Client: What is the target, and where does the binder sit on it?

Consultant: It is a bacterial enzyme, (4S)-4-hydroxy-5-phosphonooxypentane-2,3-dione isomerase. The site is a helical surface rich in alanine, with charged and polar residues alongside. A 92-residue minibinder lays its strands across it.

Client: Here is the target sequence: MIVTLAFLDIKPESIDDFIAASRANAEASRQEPGVTRFDLTRQLDVPTNFTLVEEYQDVDAVEAHRTTDHYLTWKAAVEPMQATPRHSHRYEIL

And here is the starting binder: MKVEIKKYSDDVVSLKTDDEEKGVHMGLMVLLEGDRAFILLYVKHKSEPEPRVLTKKVPISEVREEIKEVLKELEVEVPDEVIDAFLAEFGL

Modelled complex:
Amino acid sequence: MIVTLAFLDIKPESIDDFIAASRANAEASRQEPGVTRFDLTRQLDVPTNFTLVEEYQDVDAVEAHRTTDHYLTWKAAVEPMQATPRHSHRYEIL
Amino acid sequence: MKVEIKKYSDDVVSLKTDDEEKGVHMGLMVLLEGDRAFILLYVKHKSEPEPRVLTKKVPISEVREEIKEVLKELEVEVPDEVIDAFLAEFGL
């Protein structure tokens, strides 16, 4: 089991569009083989900060996700909405 | 032209086209939310270094015409019957 946390800081004027794009991507991503969780979350005390909580069966599922059209479309659409470059980390469940 | 329509839910459908002759890849995703449609369009012309991306929010009643307008704006030709089949997945 692999967990990916992606951290995003979103321009205030783009929040509604970011949420819509990310919800569409999450719905599509949950239907991928090997994706077991894909949640958009918002930081409660900093409402412009978001975290995608993603869970995969293995690293091959992580790599497959990054080649999907819904991921590539999401990535291109949200990049101009980001106030700063996003970053992510992969974790192994112990 | 290769065409793929994927329905993820009653509210989320995608359309993908690959036009090998023109060297154009297109990804369209539409999300229905309340009485509005969110349109997300990604276009990659092989002759260009960067993709073109456009997002729009419109009333659901306007989604067909807005899809045609954004495809025209990004210089992508998609047959009307493909657009019709795509929107039919929403019951539109």
């Amino acid at each position: 089991m692999i967990v990916t946390l992606a951290f995003l800081d979103i321009k205030p004027e783009s929040i509604d569009d970011f949420i819509a794009a990310s919800r569409a991507n999450a719905e599509a991503s949950r239907q991928e083989p090997g994706v077991t969780r894909f949640d958009l979350t918002r930081q409660l005390d900093v409402p412009t900060n978001f975290t995608l909580v993603e869970e995969y069966q293995d690293v091959d599922a992580v790599e497959a996700h990054r080649t999907t059209d819904h991921y590539l479309t999401w990535k291109a659409a949200v990049e101009p909405m980001q106030a700063t470059p996003r970053h992510s980390h992969r974790y192994e469940i112990l | 032209m290769k065409v793929e329509i994927k329905k993820y839910s009653d509210d989320v459908v995608s359309l993908k086209t690959d036009d090998e002759e023109k060297g154009v890849h297109m990804g369209l995703m539409v999300l229905l939310e309340g009485d509005r449609a969110f349109i997300l369009l990604y276009v990659k012309h092989k002759s260009e270094p960067e993709p073109r991306v456009l997002t729009k929010k419109v009333p659901i009643s306007e989604v067909r015409e807005e899809i045609k307008e954004v495809l025209k704006e990004l210089e992508v030709e998609v047959p009307d019957e493909v657009i019709d089949a795509f929107l039919a997945e929403f019951g539109l």

What are the comparisons based on?

Consultant: Each effect reflects how a structure prediction model rates the interface, so structures and outcomes alike are computed, not measured.

Client: The first design is G23E, on the binder's third strand, where the glycine has no consistent contact with the target. What happens?

Consultant: The modelled interface deteriorates, and the binder can no longer be placed reliably. Contacts don't explain this, though a charged side chain may suit the local fold poorly.

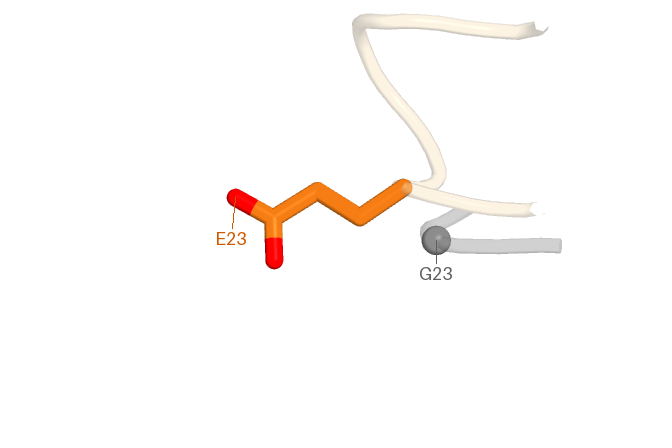
Binder substitution G23E, with the old side chain gray and the new one orange; target residues, blue in close-ups, are too distant to appear here. Here and below, any dashes link polar atoms that lie close in one sampled model; a bond that most other predictions lack is treated as absent in the text.

Client: On the first strand, binder Y8 rests against target A28 and Q31. What does Y8L do?

Consultant: It makes the modelled interaction weaker, leaving the binding orientation uncertain. Leucine probably cannot cover this patch as a flat aromatic ring does.

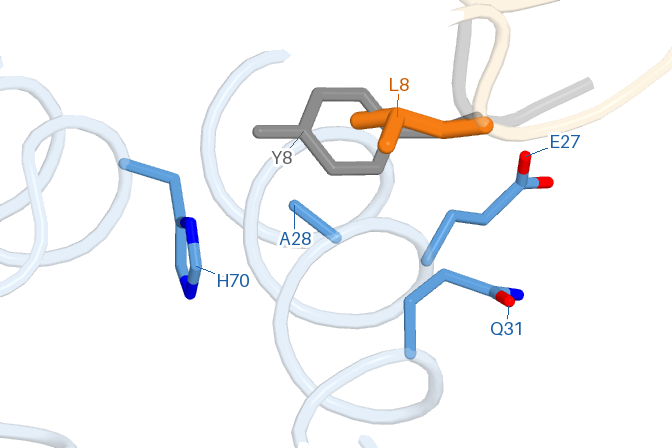
Binder substitution Y8L beside target E27, A28, Q31 and H70.

Client: And Y8F+E33Y? That changes the same tyrosine along with third-strand E33, which forms a salt bridge with target R23.

Consultant: The modelled interface is about the same, so the start remains the running best. Binder F8 still meets target A28 and Q31, suggesting that the hydroxyl is dispensable. Binder Y33 only grazes target A20 and R23, so losing the salt bridge is tolerated in this pairing.

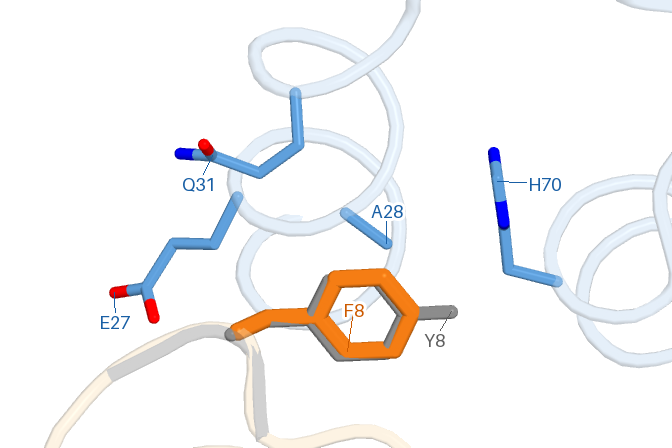
Binder substitution Y8F beside target E27, A28, Q31 and H70.

Client: M29F+E33Q alters that salt-bridging glutamate and binder M29, which reaches from the third strand to target A24 and H70. How does it fare?

Consultant: The modelled interaction gets weaker, and no dependable placement emerges. A rigid ring may fit poorly where methionine can bend, but the lost charge could also contribute.

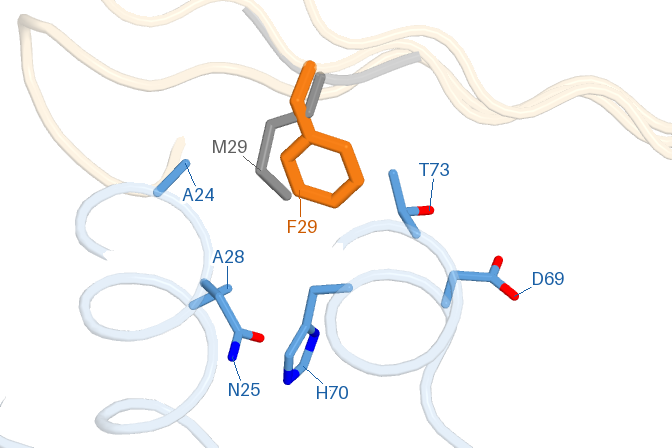
Binder substitution M29F among target residues including A24, H70 and T73.

Client: What about M29V+F38L? Besides that methionine, it changes fourth-strand F38, which lies against target D17, A20 and A21.

Consultant: The modelled interface deteriorates sharply, with the binder's position unresolved. Both side chains shrink, and the target's small alanines presumably cannot fill the space. Neither substitution can be blamed alone.

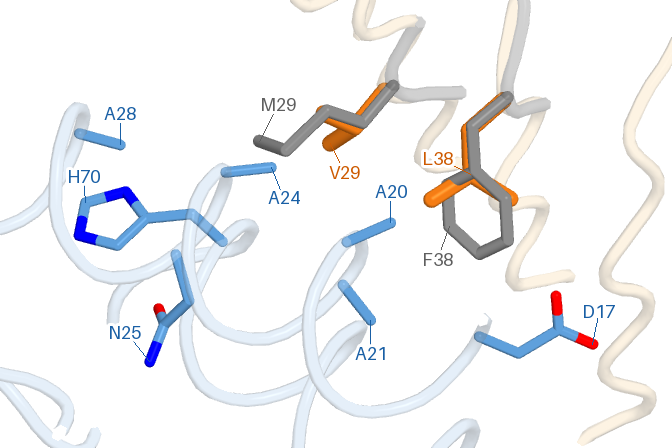
Binder substitutions M29V+F38L with target residues including D17, A20, A21, A24 and H70.

Client: Also on the fourth strand, binder L40 touches target T73 and A77. What comes of L40I?

Consultant: The modelled interface improves greatly, and this becomes the running best. Binder I40 keeps those contacts and adds target A21. Isoleucine branches next to the backbone, which favors strands and redistributes the same bulk, so both strand stability and fit may benefit.

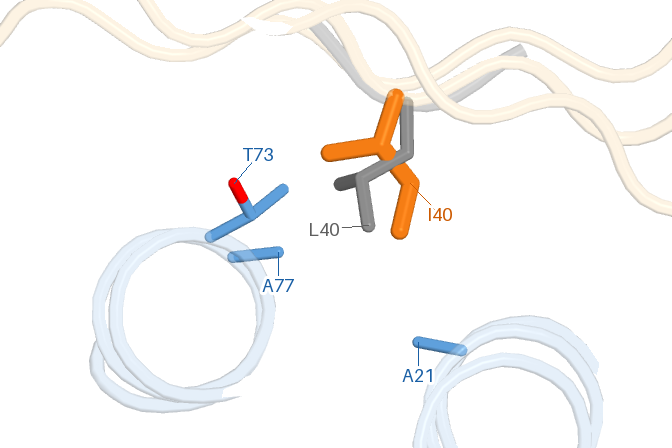
Binder substitution L40I with target A21, T73 and A77.

Client: With L40I carried forward, what does D10E+V53A do? Binder D10 is in a loop with no regular target contact, while fifth-strand V53 sits against target A76 and A77.

Consultant: The modelled interaction gets much weaker. Binder E10 finds no steady partner, and A53 retains only target A76. Binder F38 also loses target D17 and A21, and binder I40 loses target A77. Reduced packing at position 53 seems the likelier cause.

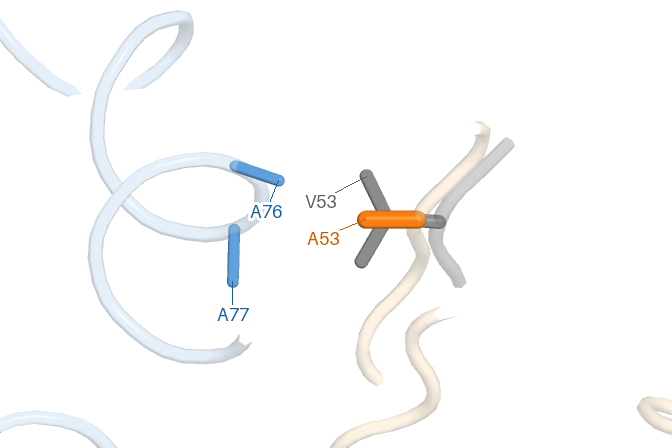
Binder substitution V53A opposite target A76 and A77.

Client: E33N+V53I changes that same valine and the glutamate paired with target R23. What is the result?

Consultant: There is a large deterioration in the modelled interface. Binder N33 hardly reaches target R23, while binder I53 still meets target A76 and A77. Binder Y8 gains a backbone hydrogen bond with target Q31, but binder I40 loses target A77. The missing salt bridge, the extra bulk or both could be responsible.

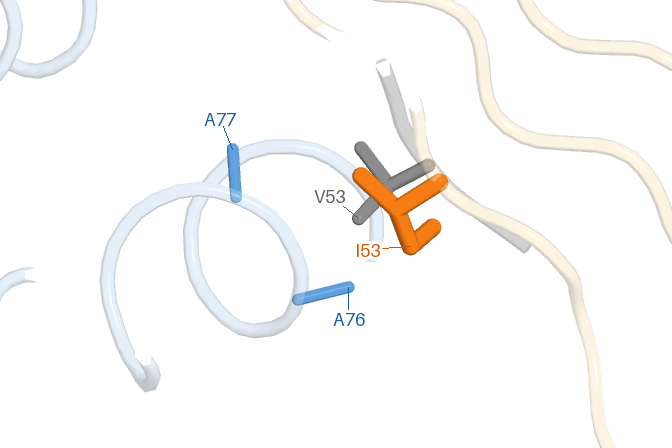
Binder substitution V53I opposite target A76 and A77.

Client: How about M29Y+L31W? On the third strand, the methionine contacts target A24 and H70, and the leucine contacts target A20.

Consultant: The modelled interaction becomes far weaker, and there is no trustworthy arrangement to inspect. Large rings in the middle of the binding face may hold the sheet away from the helices.

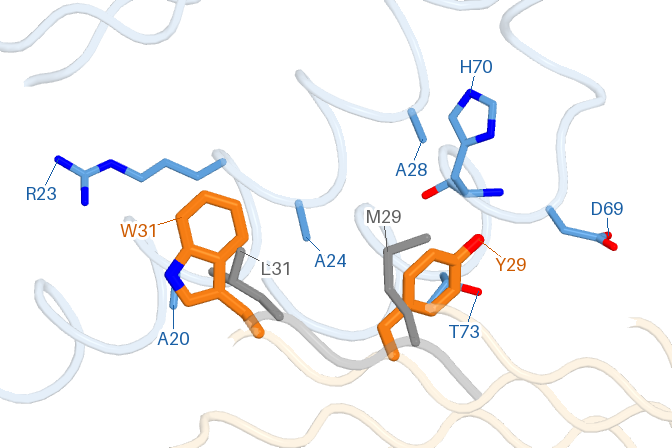
Binder substitutions M29Y+L31W with target residues including A20, R23, A24 and H70.

Client: Binder H25, on that strand too, hydrogen-bonds to target D69. What does H25Y give?

Consultant: A weaker modelled interaction. Binder Y25 keeps the bond and L31 gains target A24, but binder I40 and Y42 lose target A77 and L72, respectively. Accommodating the longer side chain may shift the packing nearby.

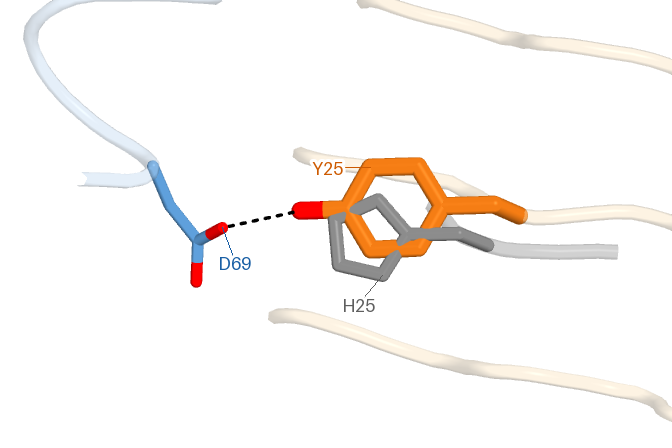
Binder substitution H25Y next to target D69.

Client: What about V53A alone, replacing the valine that lies against target A76 and A77?

Consultant: The modelled interface deteriorates severely. Binder A53 reaches only target A76, and binder I40 again loses target A77. So this substitution causes a large loss without D10E, probably because alanine facing alanine leaves a gap.

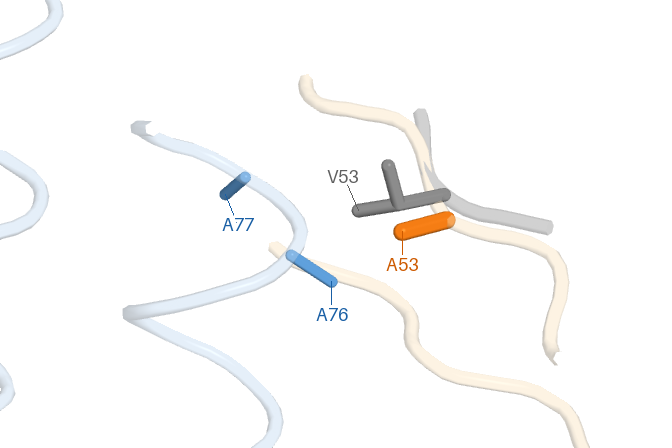
Binder substitution V53A with target A76 and A77.

Client: On the fifth strand, binder K57 makes a salt bridge with target D17. How does K57W compare?

Consultant: The modelled interaction gets stronger, and K57W joins L40I in the running best. Binder W57 hydrogen-bonds to target D17 and rests on A20, so the indole likely helps by combining a donor with a broad nonpolar face. Binder L31 gains target R23 and A24. Binder I40 loses target A77 here too, so that contact appears dispensable.

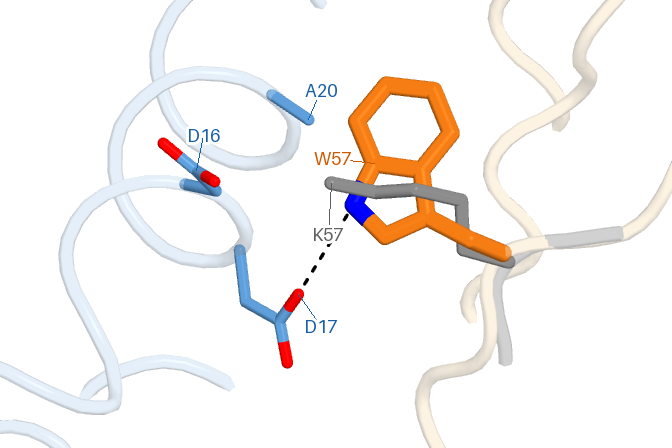
Binder substitution K57W with target D16, D17 and A20.

Client: And D10N, at the loop aspartate that has no lasting contact with the target?

Consultant: The modelled interface is essentially unchanged, and the substitution is not kept. Binder N10 has no steady partner either, which may explain the tolerance, although binder H25 loses its hydrogen bond to target D69.

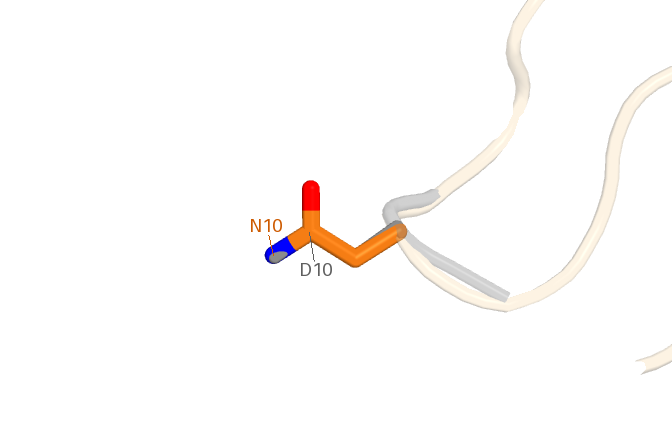
Binder substitution D10N, with no target residue near enough to draw.

Client: Binder Y42, on the fourth strand, currently lies across target L72, T73 and A76. What follows from Y42W?

Consultant: The modelled interface deteriorates. Binder W42 touches only target T73, with a hydrogen bond. Binder S9 gains a hydrogen bond to target E27, but binder Y8, H25 and L31 lose their links to target E27, D69 and R23, respectively. The new bonds apparently cannot offset the disturbed fit.

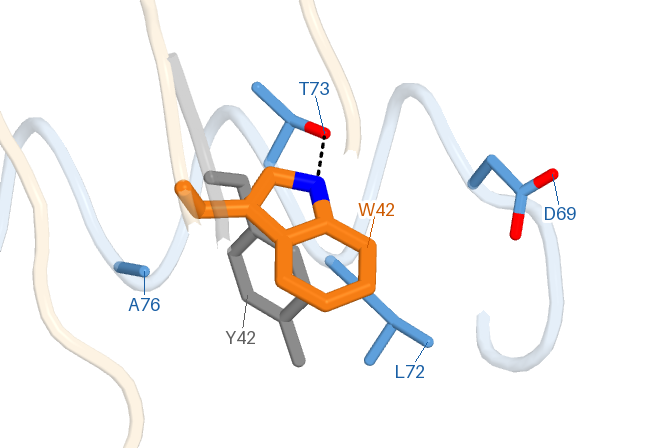
Binder substitution Y42W with target D69, L72, T73 and A76.

Client: What about Y8W+P51M? The tyrosine now contacts target E27, A28 and Q31, and the loop proline just brushes target A76.

Consultant: The modelled interaction weakens. Binder W8 trades target E27 for H70, and binder M51 settles on target A76. Binder Y42 loses target L72 and A76, and binder H25 loses its bond to target D69. Either larger residue might be displacing useful contacts.

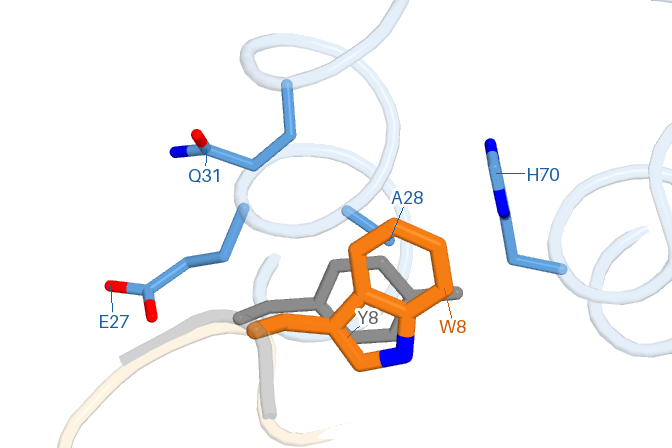
Binder substitution Y8W beside target E27, A28, Q31 and H70.

Client: H25Y+E33R changes the histidine bonded to target D69 and the glutamate paired with target R23. Where does that land?

Consultant: Behind the running best, as the modelled interface deteriorates. Binder Y25 keeps the bond, but R33 puts positive charge near target R23. Binder S9 gains a hydrogen bond to target E27, while binder Y8 and Y42 lose target E27 and L72, respectively. Repulsion is plausible, though H25Y alone is also unfavorable in an earlier design.

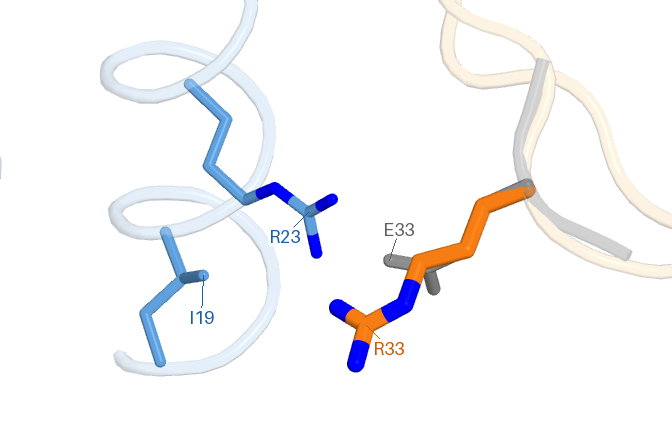
Binder substitution E33R near target I19 and R23.

Client: Binder L31 now sits against target R23 and A24. What does L31W do by itself?

Consultant: The modelled interaction gets much weaker. Binder W31 touches the same residues, and binder Y8 loses target E27. Those contacts hardly explain so large an effect; the ring may simply be too bulky.

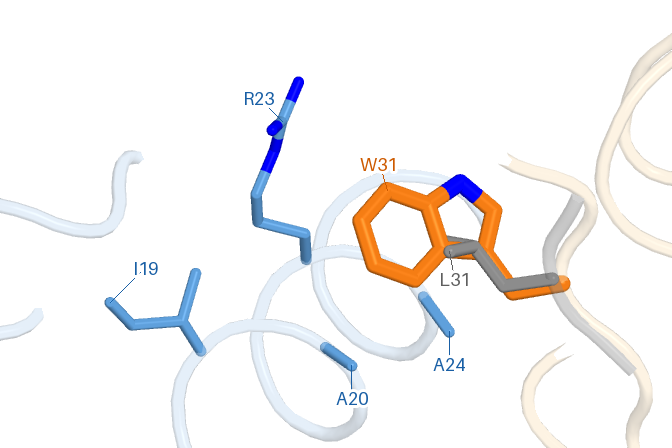
Binder substitution L31W with target I19, A20, R23 and A24.

Client: And K16V+G27N? Binder K16, on the second strand, touches target D69 and forms a salt bridge with it, while third-strand G27 has no stable target contact.

Consultant: The modelled interface improves, and both substitutions enter the running best. Binder V16 still touches target D69. Binder N27 lies against that aspartate and hydrogen-bonds to its backbone and to target T73. Binder K6 takes over the salt bridge, while L31 loses target R23 and A24. The new polar network is a likely reason, but the substitutions' contributions cannot be separated.

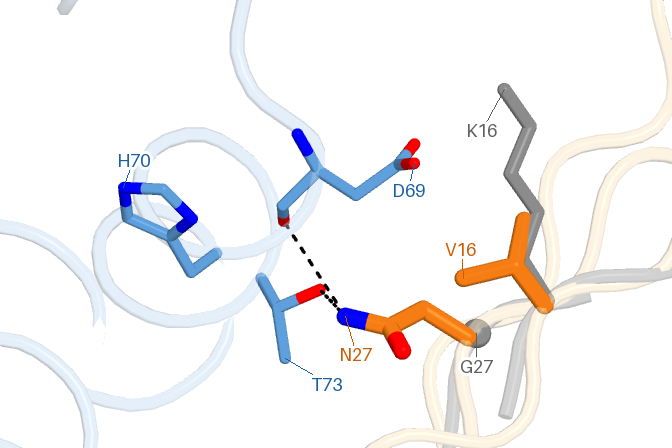
Binder substitutions K16V+G27N with target D69, H70 and T73.

Client: What happens with I40V+Y42H? The isoleucine contacts target A21 and T73, and the tyrosine covers target L72, T73 and A76.

Consultant: The modelled interaction holds about level, so neither is kept. Binder V40 retains only target T73, while binder H42 preserves the tyrosine's contacts and adds a hydrogen bond to that threonine. A loss and a gain may cancel, or both changes may matter little.

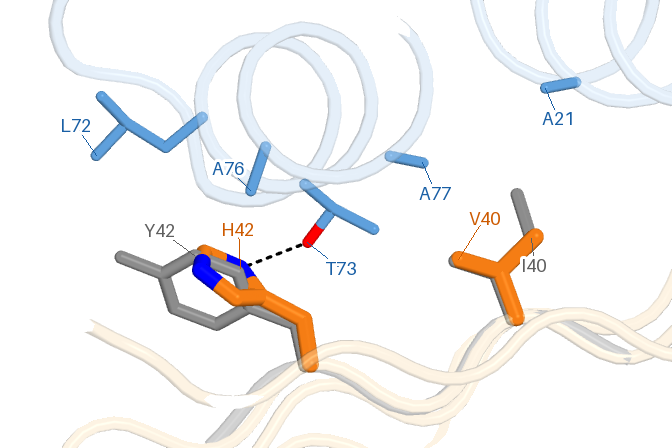
Binder substitutions I40V+Y42H with target A21, L72, T73, A76 and A77.

Client: Which design is best overall?

Consultant: It is K16V+G27N+L40I+K57W, whose modelled interface is greatly improved over the start and confidently predicted. Its sequence is: MKVEIKKYSDDVVSLVTDDEEKGVHMNLMVLLEGDRAFIILYVKHKSEPEPRVLTKWVPISEVREEIKEVLKELEVEVPDEVIDAFLAEFGL

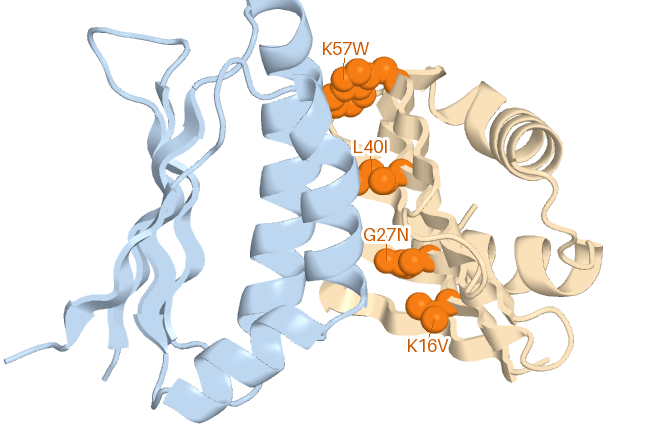
The final complex, with the target pale blue, the binder pale orange and side chains that differ from the start as orange spheres.

Client: So what does this target want from a binder?

Consultant: The predictions favor a sheet whose nonpolar side chains closely match the alanine-rich helices. On the binder, that means M29, L31, F38 and V53, with a beta-branched residue at 40, where isoleucine gives the largest gain. Single aromatic rings suit binder positions 8 and 42, and tryptophan suits 57, where it reaches target D17 and A20.

They also favor polar partners around that packing: binder K6, H25 and N27 at target D69, with binder V16 alongside and N27 also bonding to target T73. Binder E33 complements target R23, though one design tolerates its loss.

The predictions argue against alanine at binder position 53, leucine at 8, glutamate at 23, tyrosine at 25 and tryptophan at 31 or 42. Replacing binder M29, shrinking F38 or placing a positive charge by target R23 also looks risky, although that evidence comes only from paired substitutions.